Q: Which residue stands out at this site on ureidoglycolate hydrolase from Selaginella moellendorffii?

A: An arginine on one of the target's strands, which brings a positive charge to a surface made of strands, loops and a short helical stretch. The binder is a 75-residue minibinder. All structures and binding outcomes discussed here come from a predictive model, not from measurement.

Q: The target's sequence is: MRAVPITEENFRPFGQLLGKIGDGCEYGSGDAQLNLANGIPRFYLMELRKTGLRFKRITHHARVTQCLGSVGAHPWYMAVSLPSIVDPSSQHEGAVRSNAGGHYYLPPSHASVQVFKIDGPRFIKLNEGTWHAGPLFGDRDSMVFYNLELSDTNVVDHTTHVFEDDVLIED

The starting binder's sequence is: MSELKVFESEEEIFEYGLKLLKEAAEKLGMDIEELKKASEEEQIKVFLALQELGGDNFHQMVSITMDDLRRFLNE

Structure prediction before any mutation:
């Protein structure tokens, strides 16, 4: 699967791409549009080891708009798919109940996944329910990321789908 | 940072996660069989304790082990 350079336009269905803003600018649509109300916000530096440009697992958070950006502006990748949370009262064939939050969703398909390359002094916001795999990278043994979520996101709001085979990312 | 564990397989990550789950349950006064019968609220408290015990290593394992550990507890 070929990675595409991220832009504000091509990432818009999944969240936001955010870059530098002038210090005197008022809060507006160019800022990350956040929902942190469902818990205690947790903003920290997350160190990850490389796993290569591949993934088999994809995850969504239903109750937070997570933000991620690389420390040092080093390039990294994120695979994403559109939110697929559904109302259980609407007869949706193939809906699955999440083990983490009890909500229902339609499983993402391999064909619906898009892979973005993020570089420069920019970060992303993931909309609630956006499926994601990453941060992914291959050039460094480890990287550090600014990570904004809730204190319990990875316990109560971590829904995972496993593809049959690894998805390989082409730079 | 120099204390990140090296995992060579998903099975090794699951075994580490299971070890932390047992330790977290013990800290809250229960064994695994009691945890399987516990309320959702009690299980969440154990998983939060597991997150704390895992420290920096938690993020290497969360996408692989949390659903698997939940399935293990719920059969």
């Amino acid at each position: 699967m070929r990675a595409v350079p991220i832009t504000e336009e091509n990432f818009r269905p999944f969240g936001q791409l955010l870059g530098k803003i002038g210090d005197g600018c008022e809060y507006g649509s160019g800022d990350a549009q956040l929902n942190l109300a469902n818990g205690i916000p947790r903003f920290y530096l997350m160190e990850l080891r490389k796993t290569g440009l591949r993934f088999k697992r994809i995850t969504h958070h239903a109750r937070v708009t997570q933000c991620l950006g690389s420390v040092g502006a080093h390039p990294w990748y994120m695979a994403v798919s559109l939110p697929s949370i559904v109302d259980p009262s609407s007869q949706h064939e193939g809906a699955v109940r999440s083990n983490a939050g009890g909500h229902y969703y339609l499983p993402p398909s391999h064909a619906s996944v898009q892979v973005f390359k993020i570089d420069g002094p920019r970060f992303i916001k993931l909309n609630e329910g956006t499926w994601h795999a990453g941060p992914l990278f291959g050039d460094r043994d480890s990287m550090v990321f600014y990570n904004l979520e809730l204190s319990d996101t990875n316990v109560v709001d971590h829904t995972t789908h496993v593809f049959e085979d690894d998805v390989l990312i082409e730079d | 940072m120099s204390e990140l564990k090296v995992f060579e397989s998903e099975e090794e990550i699951f075994e580490y996660g299971l070890k932390l789950l047992k330790e977290a349950a013990e800290k809250l006064g229960m064994d695994i069989e009691e945890l399987k019968k516990a309320s959702e609220e009690e299980q969440i408290k154990v998983f939060l304790a597991l997150q704390e015990l895992g420290g920096d290593n938690f993020h290497q394992m969360v996408s692989i082990t949390m659903d698997d550990l939940r399935r293990f507890l719920n059969e």

How do they meet?

A: That arginine is the target's R57, and it forms a salt bridge with the binder's E10. The binder's opening loop lies against target E47 and R49, its third helix covers target V155 and V156, and its fourth helix reaches from target M46 to T160. Each mutant is compared with the parent, meaning the best design so far.

Q: What happens with L4M?

A: L4, in the binder's opening loop, rests against target E47 and R49. The mutant is level with the parent by the score and is not kept. Methionine holds those contacts and also reaches target L48, while elsewhere the binder's D67 gains a hydrogen bond and its Q51 loses one. The two greasy side chains seem to do a similar job here.

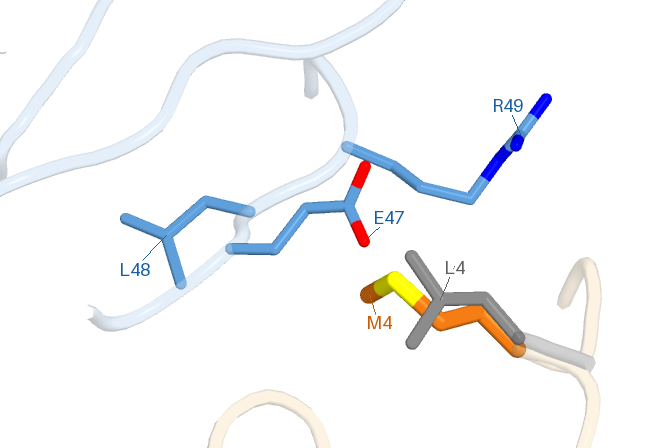
L4M beside target E47, L48 and R49, with the old side chain in gray, the new one in orange and target residues in blue. In every panel, a dashed line is a polar contact in that particular model; the discussion ignores those that don't recur across predictions.

Q: What about S63D?

A: S63, in the binder's fourth helix, only grazes target R57, H158 and T160. Predicted affinity increases greatly, and this mutant becomes the parent. The aspartate sits against R57 and T160 and forms hydrogen bonds with target T59 and H158. Its carboxylate probably reaches polar partners that serine is too short to use, and a negative charge should be comfortable near the arginine. Other contacts shift too: the binder's M66 settles against target N154 and V155, and its S2 forms a hydrogen bond with target E47.

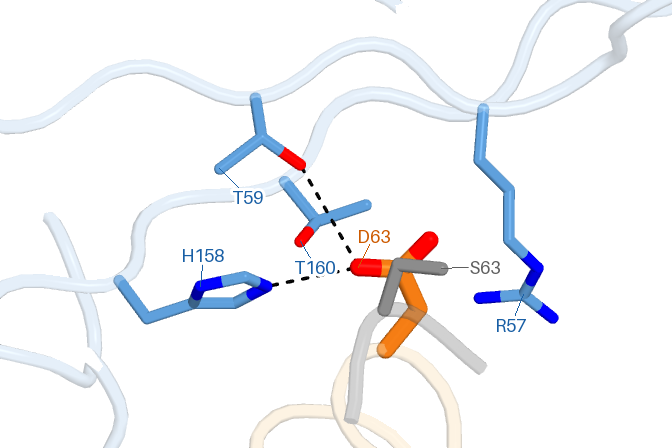
S63D among target R57, T59, H158 and T160.

Q: And L4M, now with D63 present?

A: In this parent, L4 already touches target E47, L48 and R49. The mutant is less likely to bind, by the model, so leucine stays. Methionine touches the same residues, but the binder loses the hydrogen bonds from S2 to target E47 and from H59 to target Y44, as well as a salt bridge from D67 to target R57. D67 bonds to target N99 instead. Methionine may have nothing to add now while disturbing the fit elsewhere. An edit's effect can depend on its background.

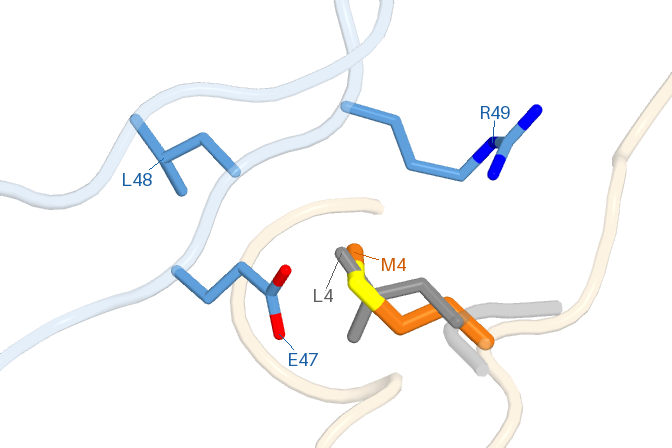
L4M with target E47, L48 and R49.

Q: What does D67L do?

A: D67, in the fourth helix, makes that salt bridge with target R57. The edit brings a predicted gain and is carried forward. Leucine gives up the charge pair and lies against target T160. A plausible reading is that this spot rewards nonpolar contact with the threonine, and that R57 has enough acidic neighbors already. Leucine also generally suits a helix better than aspartate does.

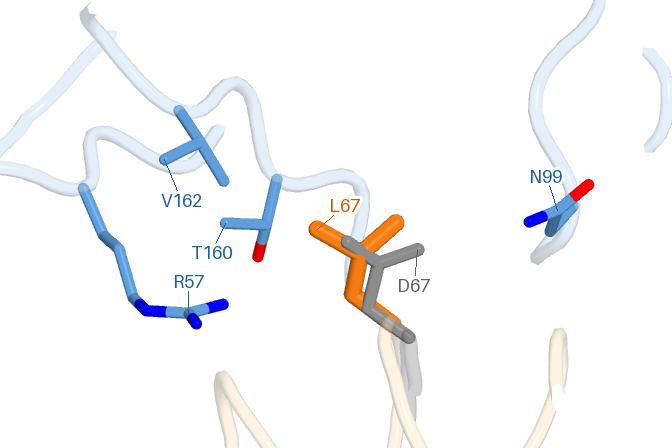
D67L near target R57, N99, T160 and V162.

Q: How does K5R fare?

A: K5, in the opening loop, has only a glancing contact with target R49. Predicted affinity is essentially unchanged, and the parent stands. Arginine is just as marginal a contact, so exchanging one long, positive side chain for another probably changes little that the target can feel.

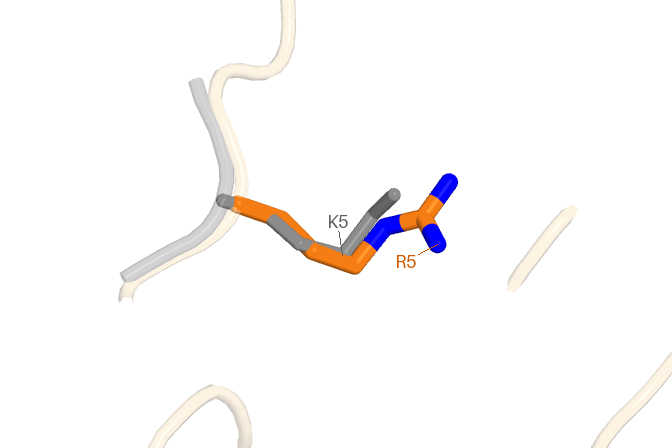
K5R, with no target residue close enough to be drawn.

Q: And F72E?

A: F72, late in the fourth helix, has no consistent contact with the target. The mutant is far inferior by the score and is discarded. The model cannot place it on the target with confidence, so interface contacts offer no explanation. The phenylalanine may help hold the binder's own fold together, a job that a charged glutamate would do poorly.

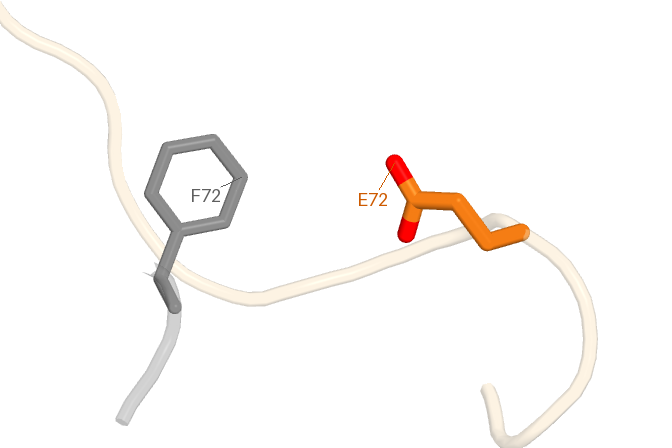
F72E laid onto the parent's pose, with no target residue near enough to be drawn.

Q: What comes of H59P?

A: H59, near the start of the fourth helix, forms a hydrogen bond with target Y44 and touches target M46 and L48. This mutant is more likely to bind, by the model, and becomes the parent. Proline keeps only the contact with M46, so the contacts alone do not explain the gain. Proline disrupts the middle of a helix but often fits its first turn, where it may steady the backbone while offering a nonpolar ring to the methionine.

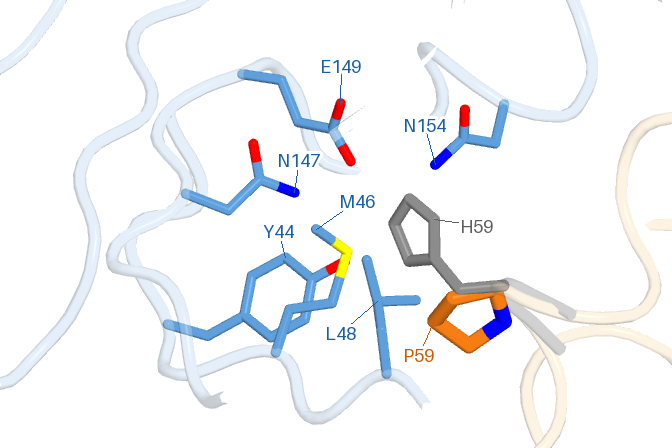
H59P with target Y44, M46, L48, N147, E149 and N154.

Q: What about E10R?

A: E10, in the binder's first helix, forms a salt bridge with target R57. The result is a large predicted loss, and glutamate stays. The new arginine lies against R57, putting like charges together, and the binder's D63 loses its hydrogen bond to target T59. Repulsion in place of attraction is the likely cause, and added contacts from the binder's M66 do not make up for it.

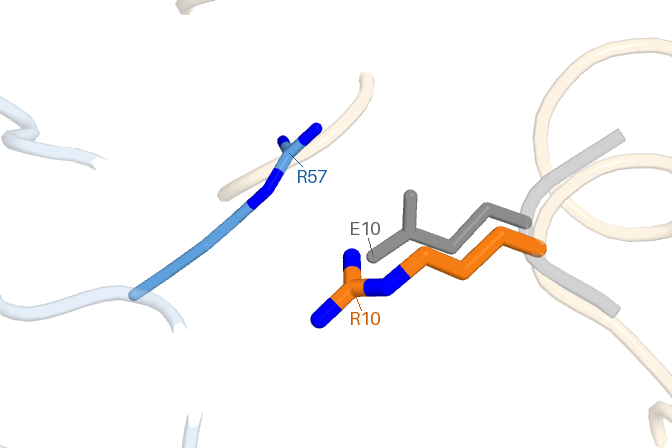
E10R next to target R57.

Q: How does M66L compare?

A: M66, in the fourth helix, leans on target V155, and its backbone forms a hydrogen bond with target N99. Predicted affinity decreases, so the edit is dropped. Leucine keeps both interactions and adds contact with target N154 and H158, which leaves the loss unexplained by contacts. Its branched shape may fit the space less comfortably than a slender, flexible methionine.

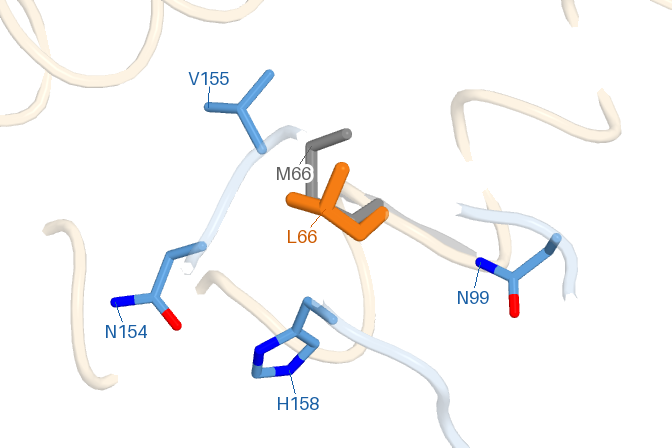
M66L among target N99, N154, V155 and H158.

Q: What happens with D68V?

A: D68, also in the fourth helix, makes a salt bridge with target R57 in this parent. The mutant is much less likely to bind, by the model, and is not kept. No reliable bound arrangement emerges, so there are no new contacts to inspect. Losing the charge pair is a likely cause, and valine's poor fit to helices may add to it. Although the bridge from position 67 can be traded away, this one may matter more.

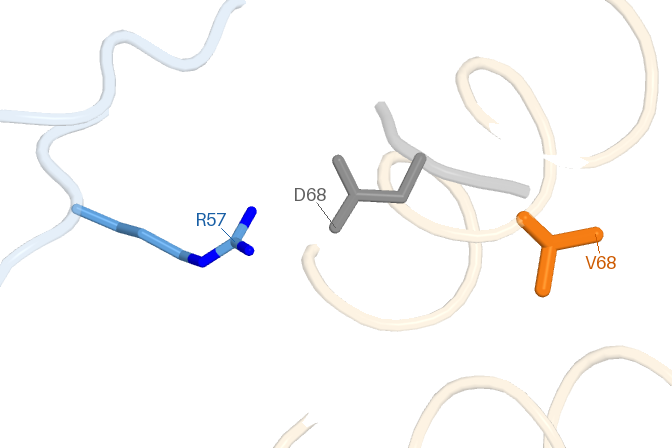
D68V laid onto the parent's pose, near target R57.

Q: And I44L?

A: I44, in the binder's third helix, rests on target V156. There is no clear predicted gain or loss, and the parent is retained. Leucine only skims V155 and V156, while the binder's R70 picks up a hydrogen bond to the backbone of target N99. A close fit at position 44 appears not to be critical.

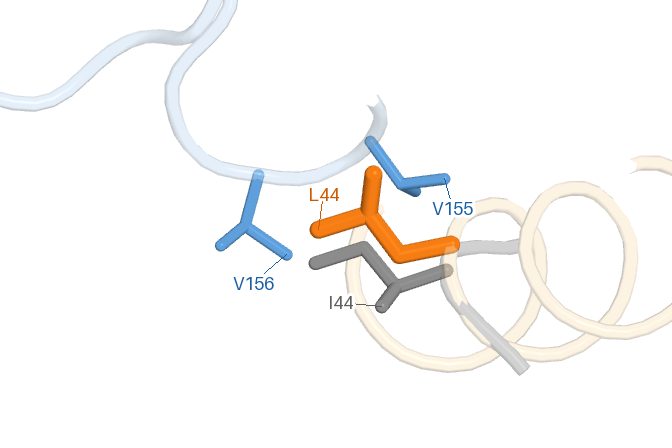
I44L beside target V155 and V156.

Q: What does M66F do?

A: The parent's M66 touches target V155 and has its backbone hydrogen bond to target N99. Predicted affinity decreases sharply, and methionine stays. Phenylalanine contacts V155 and target H158, but the bond to N99 is gone. The rigid ring may push the helix out of position. Together with M66L, this suggests a space that suits a flexible, unbranched chain, where greasiness alone is not enough.

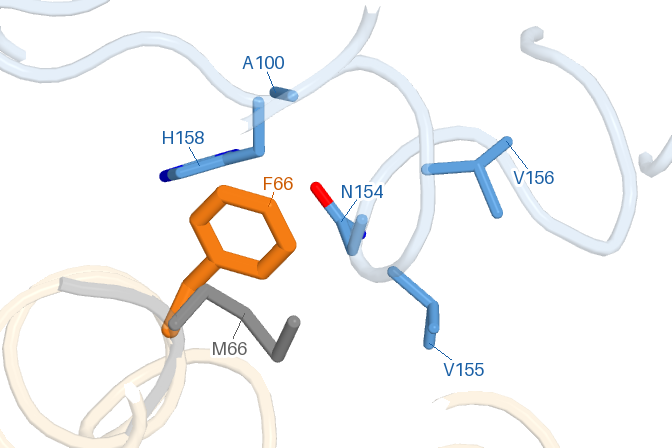
M66F with target A100, N154, V155, V156 and H158.

Q: How about L48V?

A: The binder's L48, in the third helix, lies against target V155. The mutant and the parent are comparable by the score, so the parent stands. Valine still reaches V155, which suggests that a smaller nonpolar side chain is sufficient for this contact.

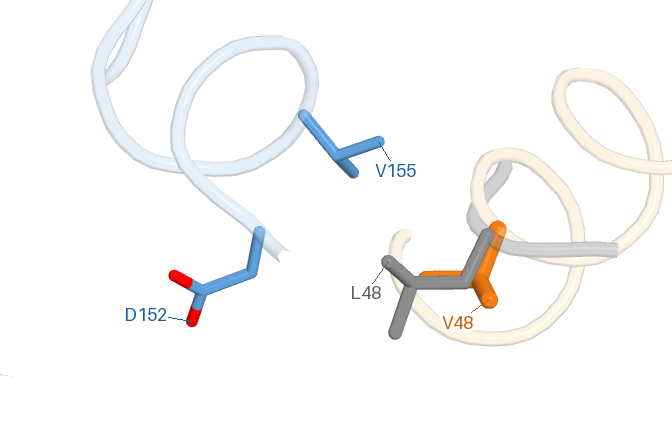
L48V near target D152 and V155.

Q: What comes of L67V?

A: The binder's L67 now touches target N99 and T160. The edit gives a predicted loss and is not carried forward. Valine keeps the contact with T160 but loses N99. It is probably too short to fill the space, and branching so close to the backbone is less favorable in a helix.

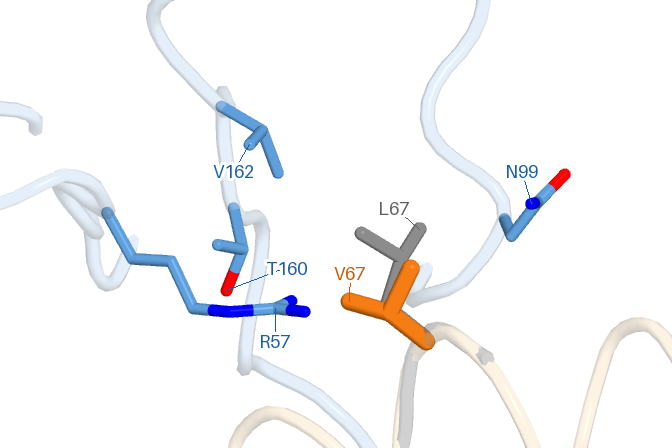
L67V with target R57, N99, T160 and V162.

Q: And L67M?

A: The starting point is again leucine against target N99 and T160. This mutant is about as likely to bind as the parent, by the model, and leucine remains. Methionine touches T160 and extends to target V162 in place of N99. Taken with the aspartate and valine results, this points to a preference for a fairly long, nonpolar side chain that suits a helix.

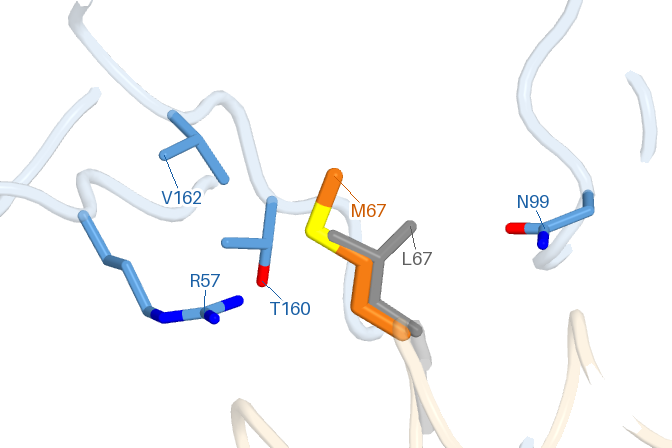
L67M with target R57, N99, T160 and V162.

Q: What about V6N?

A: V6, in the opening loop, sits against target R49. Predicted affinity holds about steady, and the edit is not adopted. Asparagine keeps that contact, and the backbones of the binder's L4 and K5 gain hydrogen bonds to R49. Such bonds may be worth little on a loop where water competes for the same partners.

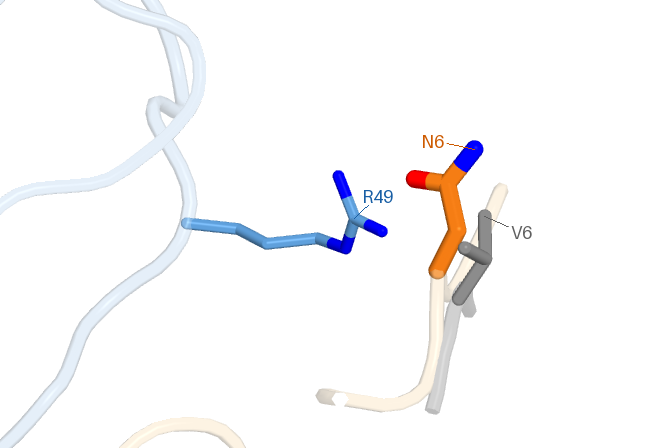
V6N beside target R49.

Q: How does I44V fare?

A: The parent's I44 contacts target V156. The score does not clearly separate this mutant from the parent, which is kept. Valine preserves the contact, and the binder's M66 additionally touches target N154 and H158. As with I44L, the position seems tolerant of modest changes in nonpolar shape.

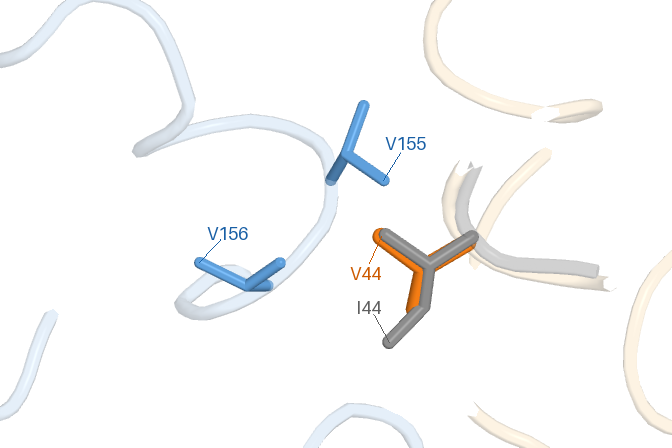
I44V near target V155 and V156.

Q: Which design is best overall?

A: The one carrying H59P/S63D/D67L. It is far superior to the starting binder by the score, and its interface is predicted with confidence. Its sequence is: MSELKVFESEEEIFEYGLKLLKEAAEKLGMDIEELKKASEEEQIKVFLALQELGGDNFPQMVDITMLDLRRFLNE

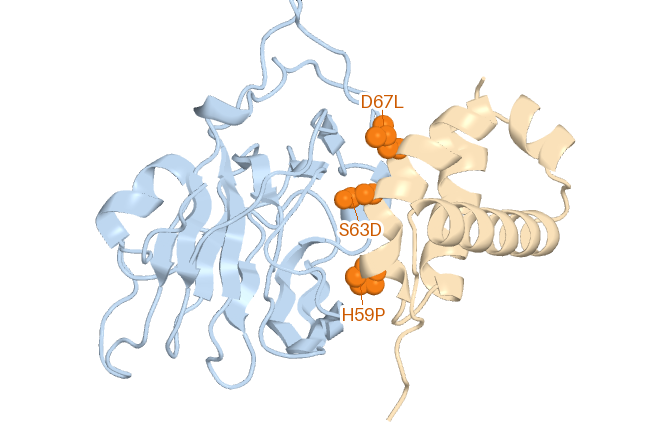
The whole final complex, with the target in pale blue, the binder in pale orange and the side chains that differ from the start as orange spheres.

Q: What does this target want from a binder?

A: The predictions favor acidic side chains around target R57. The binder's E10 and D68 form salt bridges with it, while D63 lies alongside and hydrogen-bonds to target T59 and H158. The fourth helix carries much of the interface, and there the model also prefers proline at 59 against target M46, methionine at 66 against target V155, and leucine or methionine at 67 against target T160. The binder's V62 and R70 add contacts, though no edit tests them.

Binder positions 5, 6, 44 and 48 accept the substitutions tried without a predicted benefit, and leucine is the safer choice at 4. The predictions argue against a positive charge at 10, valine at 67 or 68, and a branched or aromatic side chain at 66. They also favor keeping the binder's F72, even though it makes no lasting contact with the target.